The target is a chemotaxis signal transduction protein from Haloarculaceae, possibly a single domain of it. Its binding site spans several strands, a short helix and nearby loops, mixing nonpolar side chains with acidic ones.

Target sequence: MSLKASDSETQTADEDIQVLEFELDGQRYCVMIAAVMEIVDEEPLTKVPSSGRHVLGVMNLRDETTTIIDPTVVFGVDSTAGDRRIIIFDDDSDEQYGWLVDSVHRVSTFKRSDVEEQADAEAIRGLVNRDEDFLIWVDPSVINGESTTL

Starting design, a 94-residue minibinder: GLSLREIYEIFKDFVENKAEKMSIEEIADVLWFIRRELRKKNRKVLRAYKAAGNRLYLALEYGGLNMKELLEDPKFKELVKEVIEAFEKALAKQ

Predicted structure:
Amino acid sequence: MSLKASDSETQTADEDIQVLEFELDGQRYCVMIAAVMEIVDEEPLTKVPSSGRHVLGVMNLRDETTTIIDPTVVFGVDSTAGDRRIIIFDDDSDEQYGWLVDSVHRVSTFKRSDVEEQADAEAIRGLVNRDEDFLIWVDPSVINGESTTL
Amino acid sequence: GLSLREIYEIFKDFVENKAEKMSIEEIADVLWFIRRELRKKNRKVLRAYKAAGNRLYLALEYGGLNMKELLEDPKFKELVKEVIEAFEKALAKQ
């Protein structure tokens, strides 16, 4: 038990949250860096018959089958041309998932107190207010966990 | 397969000696290998390892740091300490 964590309720509100920023349809999103294993270049995918609409296909990464998801389908936005990359996620299951995104930008940090919670979206942890814009903070496990049930 | 102690020695050698001399692709290969081995052996150690490994990769590729700078970063040092503690706790149970 950390003395910092147990000292004050404000310590939780002041927590530094580290994220990877990426873009879909001109809008900035982020996921916690702990969820990200690797970022790779887009490559041709093998389509999976009878997979969900959000599943683009599969690829082999380091001798493991990785399911590639189109998050624009999940979030109801459009994909735009760019320097597209695939974010490979790290979770506790034996299944591996990636997201094809319009671009990947940077690692950044924000305070939990800057987060406006979103009650209506299960996969969205909140909106992060910044001086120039905002980030949509996403929990990838919600999307990845339900995406291959066919 | 490798024993938990062998994986631990590989992790320490990688962080302390090898990563500095590797390309990002080689680093990813090693990180993936260790992750795979830990998934077979000990999921508690795996969880601590994921935090450190993911930070290492992203700091080098997207964070603007080199390995020497990362090794001096207080947050990364804390994550590595947590991995070492998780390994040692798991090994004490064997």
């Amino acid at each position: 038990m950390s003395l910092k964590a147990s000292d004050s309720e404000t310590q939780t509100a002041d927590e530094d949250i580290q994220v990877l920023e990426f873009e879909l349809d001109g809008q900035r999103y982020c996921v916690m860096i702990a969820a990200v294993m690797e970022i790779v270049d887009e490559e041709p995918l093998t389509k999976v018959p009878s997979s969900g609409r959000h599943v683009l296909g599969v690829m082999n990464l380091r001798d493991e089958t990785t399911t590639i998801i189109d998050p624009t389908v999940v979030f109801g936005v459009d994909s735009t041309a760019g320097d597209r990359r695939i974010i490979i996620f790290d979770d506790d299951s034996d299944e591996q998932y990636g997201w094809l995104v319009d671009s990947v930008h940077r690692v950044s940090t924000f305070k939990r107190s800057d987060v406006e919670e979103q009650a209506d979206a299960e996969a969205i942890r909140g909106l992060v207010n910044r001086d120039e814009d905002f980030l949509i903070w996403v929990d990838p496990s919600v999307i990845n966990g339900e995406s291959t049930t066919l | 397969g490798l024993s938990l102690r062998e994986i631990y020695e590989i992790f320490k050698d990688f962080v302390e000696n090898k990563a500095e001399k590797m390309s990002i692709e080689e680093i990813a290969d090693v990180l993936w290998f260790i992750r795979r081995e830990l998934r077979k052996k000990n999921r508690k150690v795996l969880r601590a390892y994921k935090a450190a490994g993911n930070r290492l990769y992203l700091a080098l590729e997207y964070g603007g740091l080199n390995m020497k700078e990362l090794l001096e970063d207080p947050k990364f040092k804390e994550l590595v300490k947590e991995v070492i503690e998780a390994f040692e706790k798991a090994l004490a149970k064997q």

All structures and outcomes here were predicted by a model, and none was tested experimentally. The starting binder met the target through helix 2 (including D29, W32, R35 and R36) and helix 3 (including K50, N54, R55, Y57, L58 and Y62). Each variant was built on the best design so far and compared with it. All mutations were in the binder.

## Variant 1

R55Q: a worse binder, by prediction. In helix 3, arginine had hydrogen bonded to target Q18 and packed against target I33. The shorter glutamine kept only the packing, and a new contact between binder W32 and target I88 did not compensate. Reaching Q18 probably mattered.

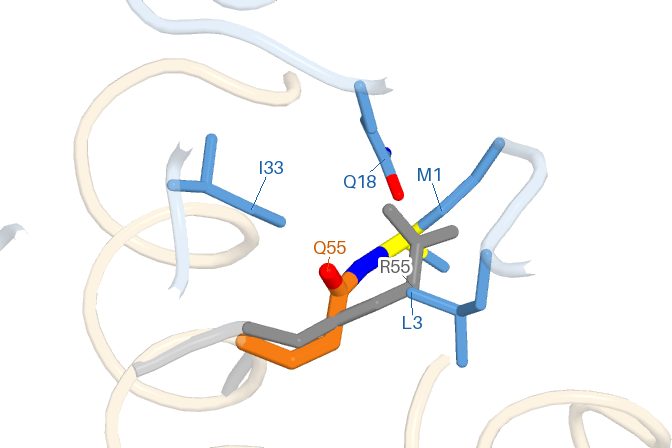
R55Q near target Q18 and I33, with the old side chain gray, the new one orange and target residues blue. Here and below, any dashes link polar atoms that lie close in one sampled model; only those that persist from model to model count as bonds in the text.

## Variant 2

When W32Q, K50N and Y62V were modeled, the complex was greatly destabilized, with no reliable pose. Binder W32 had rested against target M37, R62 and Q96, and binder Y62 against target L20, I39 and V104. Losing both rings and the lysine's charge plausibly removed too much interface.

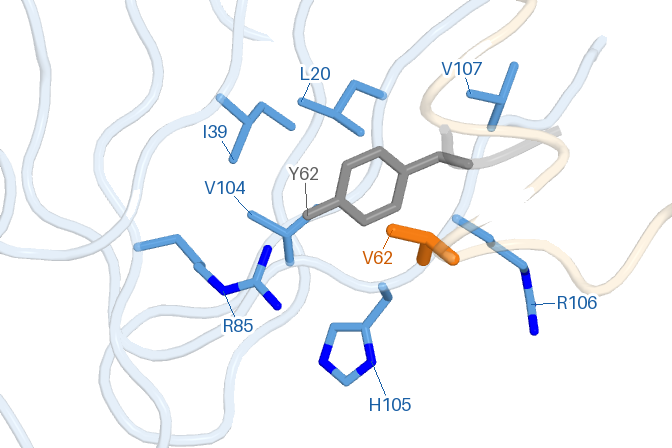
Y62V beside target L20, I39 and V104.

## Variant 3

L31I, R36F and K50F pushed predicted binding sharply downward, leaving the placement uncertain. Binder L31 had no stable target contact, but R36 had formed a salt bridge with target E64, and K50 with target D90 and D92. Phenylalanine cannot pair with these acids.

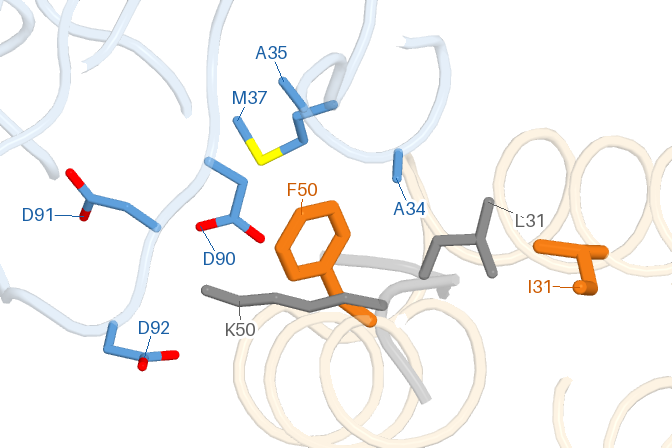
K50F and L31I, with target M37 and D90 to D92.

## Variant 4

The predicted effect of R36E, K50F and E61R on binding was a large reduction. No trustworthy pose emerged. The same salt bridges were at stake, and the new glutamate may also have repelled target E64. Binder E61 had made no lasting target contact.

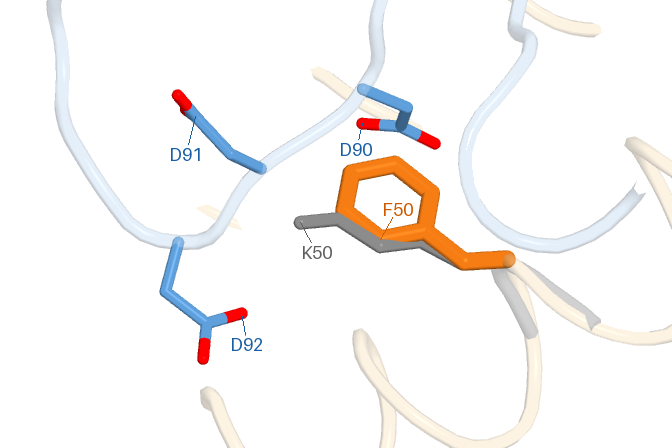
K50F laid onto the earlier design's pose, by target D90 to D92.

## Variant 5

Predicted engagement of the target by the K50A variant waned. Lysine had packed against target D90, paired with D90 and D92, and hydrogen bonded to the D91 backbone. Alanine only grazed D90. This isolated change suggested that the acidic loop needed a well-fitted positive side chain.

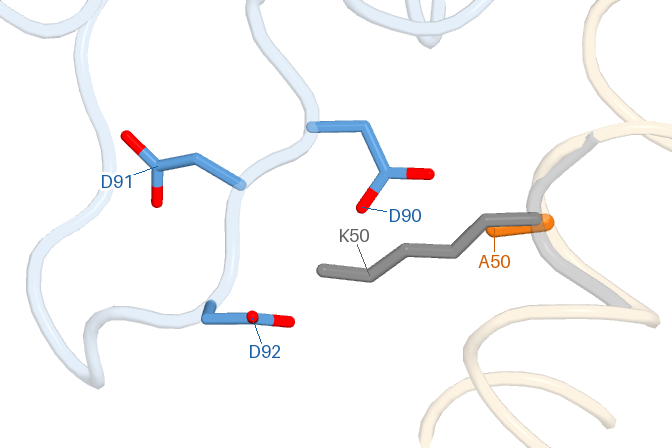
K50A facing target D90 to D92.

## Variant 6

L31Q, W32S and R43P: a far worse predicted binder, without a dependable pose. Serine could not supply tryptophan's broad surface. Proline removed the charge that had paired with target D94 and may have distorted helix 3, while glutamine may have disturbed the binder's own packing.

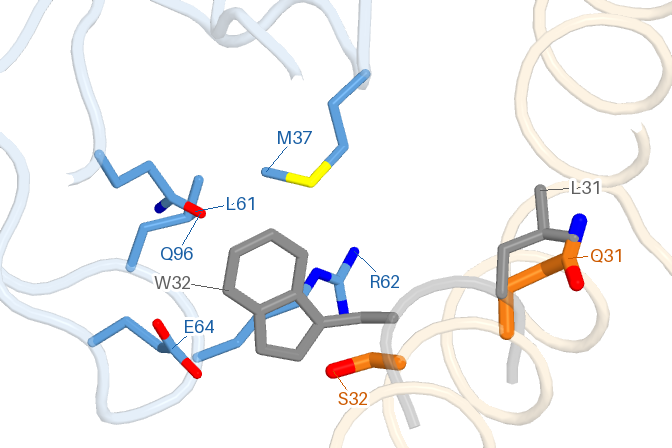
W32S and L31Q, with target M37, R62 and Q96.

## Variant 7

Modeling D29E, N54F and R55L greatly destabilized the complex and left its arrangement unclear. Binder D29 had paired with target R62, N54 had hydrogen bonded to the backbone of target A34 and V36, and R55 to target Q18. Neither phenylalanine nor leucine can make such side-chain hydrogen bonds.

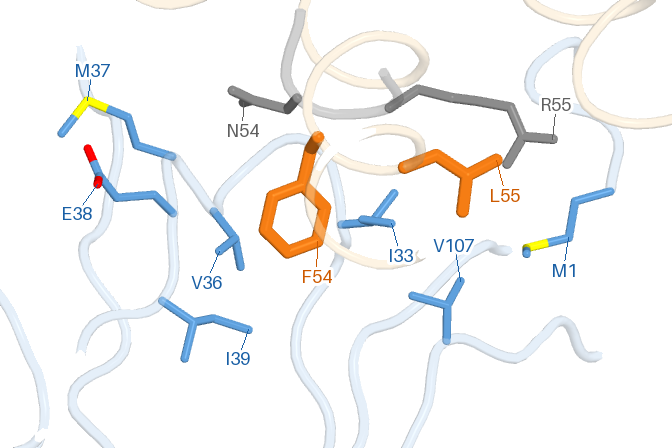
N54F and R55L near target I33 and V36.

## Variant 8

D29E, K50R and Y57F drove predicted binding far downward, with no convincing pose. Both charges were preserved, but on longer side chains. Binder Y57 had packed against target E38 and hydrogen bonded to the target I39 backbone, and phenylalanine lacks its hydroxyl. Exact geometry may have mattered, though no mutation was isolated.

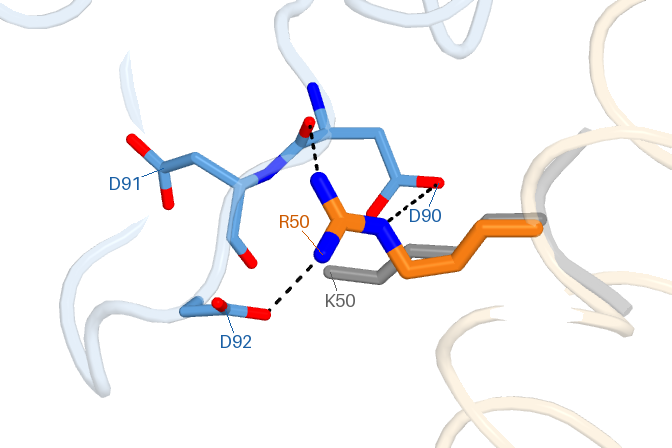
K50R beside target D90 to D92.

## Variant 9

The computed effect of L58A, A59K and K75Y was an improvement in binding. In helix 3, A58 still touched target I33 but lost leucine's contact with target V36. K59 gained a hydrogen bond to target Q18 and packing against I33, where alanine had made no regular contact. In helix 5, K75 had grazed target Q18, while Y75 had no stable partner.

Binder Y57 also gained packing against target I39, and binder N54 lost its hydrogen bond to target V36. The new lysine was a plausible contributor, but credit could not be assigned. All three mutations were carried forward.

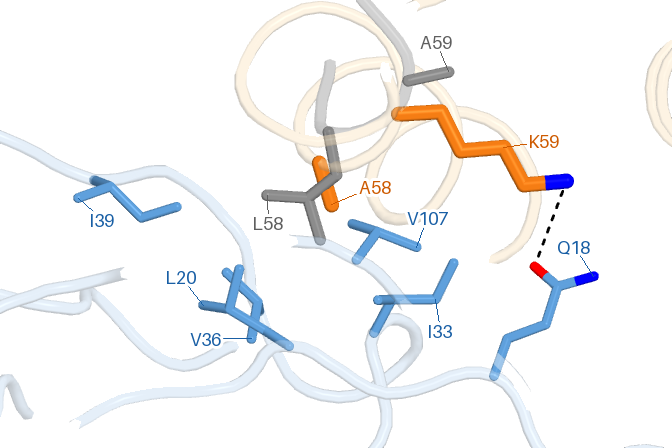
L58A and A59K near target Q18, I33 and V36.

## Variant 10

With D29K, R35K, R55F and G63S, modeled engagement waned sharply and no pose was reliable. Lysine at 29 would face the like charge of target R62. Binder R35 had packed against target M37 and paired with D90, a fit lysine might not reproduce. Binder R55 had by then only packed against target I33, and the loop residue G63 had brushed target V107.

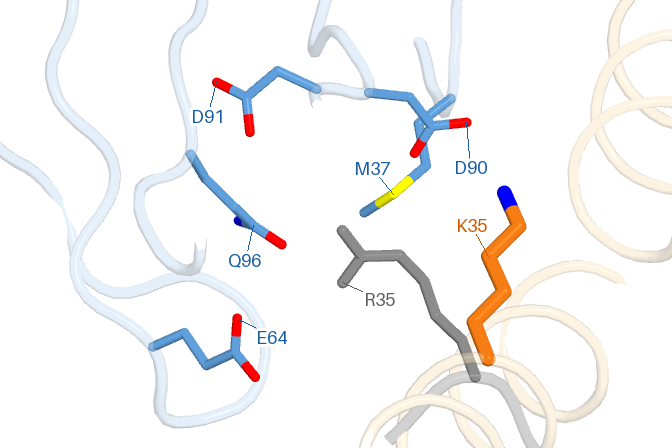
R35K near target M37 and D90.

## Variant 11

R55Y: a better binder, as predicted. Tyrosine packed against both target Q18 and I33, where arginine had retained only I33. Binder A28 gained contact with target E38, while binder K59 left target I33 and binder Y62 lost a hydrogen bond to target R85. The ring probably helped by spanning a surface that glutamine had not. R55Y was kept.

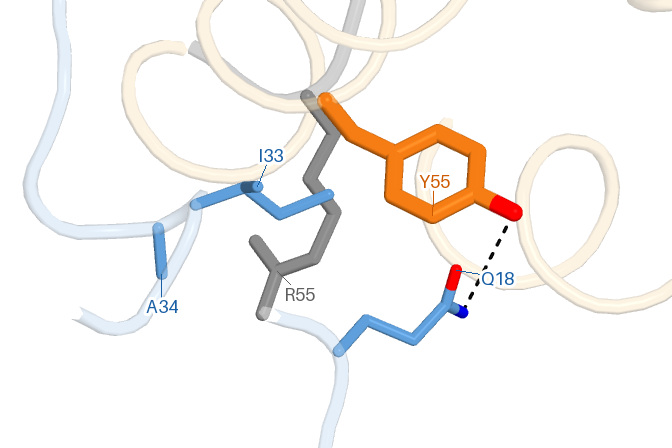
R55Y beside target Q18 and I33.

## Variant 12

When R35S, K50V and A58V were modeled, the complex was strongly destabilized and could not be placed with confidence. Both of the binder's salt bridges to target D90 lost their positive partner, and branched valine may have crowded target I33 where A58 had fitted.

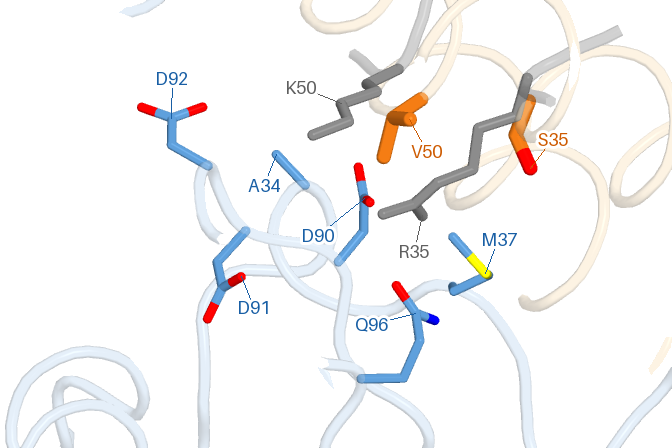
K50V and R35S near target M37 and D90.

## Variant 13

D29G, K50F, N54H and Y62I sent predicted binding steeply downward, without a credible pose. The mutations removed charges facing target R62 and D90, replaced an asparagine hydrogen bonded to target A34 and D90, and took away the ring lying against target L20, I39, V104 and R106. Any of these could have contributed.

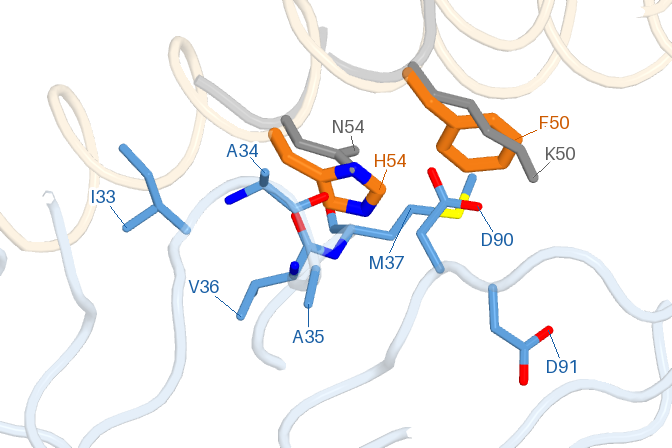
N54H and K50F laid onto the earlier design's pose, near target A34, V36 and D90.

## Variant 14

The predicted effect of D29W, R36Y and K50H was a large loss of binding, with the pose unresolved. Mostly neutral rings replaced the charged partners of target R62, E64 and D90, suggesting that bulk could not stand in for charge pairing.

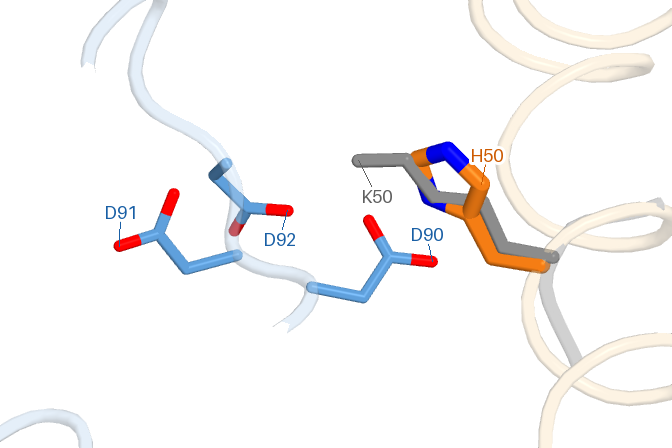
K50H laid onto the earlier design's pose, by target D90 to D92.

## Variant 15

Predicted engagement by the K18R, K44E, G53A and L79E variant intensified. These positions, in helices 1, 3 and 5, had no stable target contact before or after, and binder W32 lost its contact with target I88. The contacts did not explain the gain, although alanine may have steadied helix 3 better than glycine. All four mutations were kept.

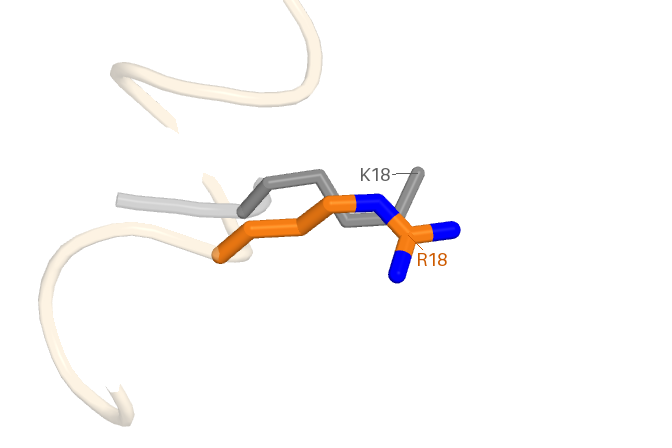
K18R, with no target residue close enough to be drawn.

## Variant 16

N54V: a far worse binder in the prediction, with no dependable pose. Asparagine had packed against target A34 and V36 and hydrogen bonded to the A34 backbone and to D90. Valine is similar in size but nonpolar and branched, so the lost hydrogen bonds, perhaps with a poorer fit in the helix, were the likely cause.

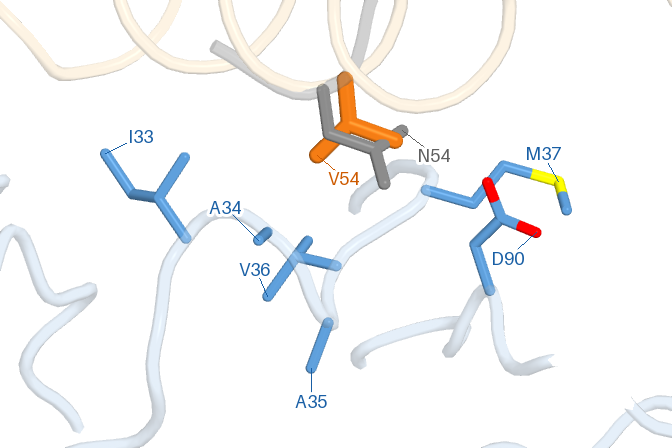
N54V near target A34, V36 and D90.

## The resulting design

Variant 15 was the best overall, predicted to bind far better than the start, with a confidently modeled interface. It carried K18R, K44E, G53A, R55Y, L58A, A59K, K75Y and L79E.

Final sequence: GLSLREIYEIFKDFVENRAEKMSIEEIADVLWFIRRELRKKNREVLRAYKAAANYLYAKLEYGGLNMKELLEDPYFKEEVKEVIEAFEKALAKQ

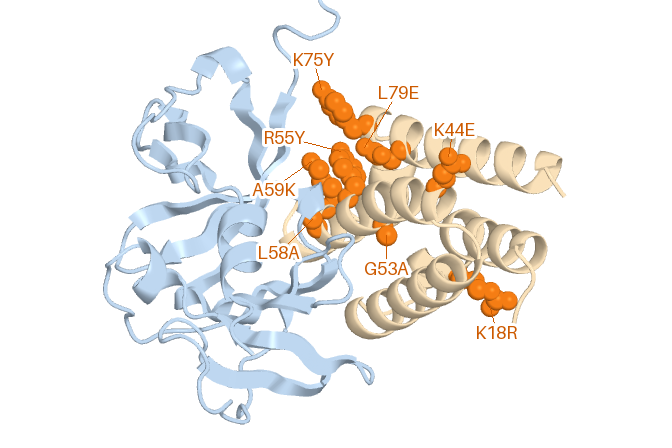
The final complex, target pale blue and binder pale orange, with side chains that differ from the start as orange spheres.

## What the target wanted

The clearest evidence came from helix 3 of the binder. The predictions favored lysine at 50 against the target's D90 to D92 loop, a small hydrogen-bonding asparagine at 54 beside target A34 and D90, and tyrosine at 55 over target Q18 and I33. Alanine at 58 and lysine at 59 were favored as part of a group with Y75, which in the final model hydrogen bonded to target D16.

The remaining support came from contacts and combined mutations, and was less certain. The predictions favored keeping large aromatics in the binder: W32 against target M37, L61, R62 and Q96, Y57 against target E38 and I39, and Y62 against target L20, I39, V104 and R106. They also favored complementary charges, with binder D29 facing target R62, and the binder's arginines at 35, 36 and 39 along target D90, the R62 backbone, E64 and D94.

They weighed against stripping positive charge from opposite the acidic loop, making binder position 54 nonpolar, shrinking the aromatics, or changing several of these anchors at once, even conservatively.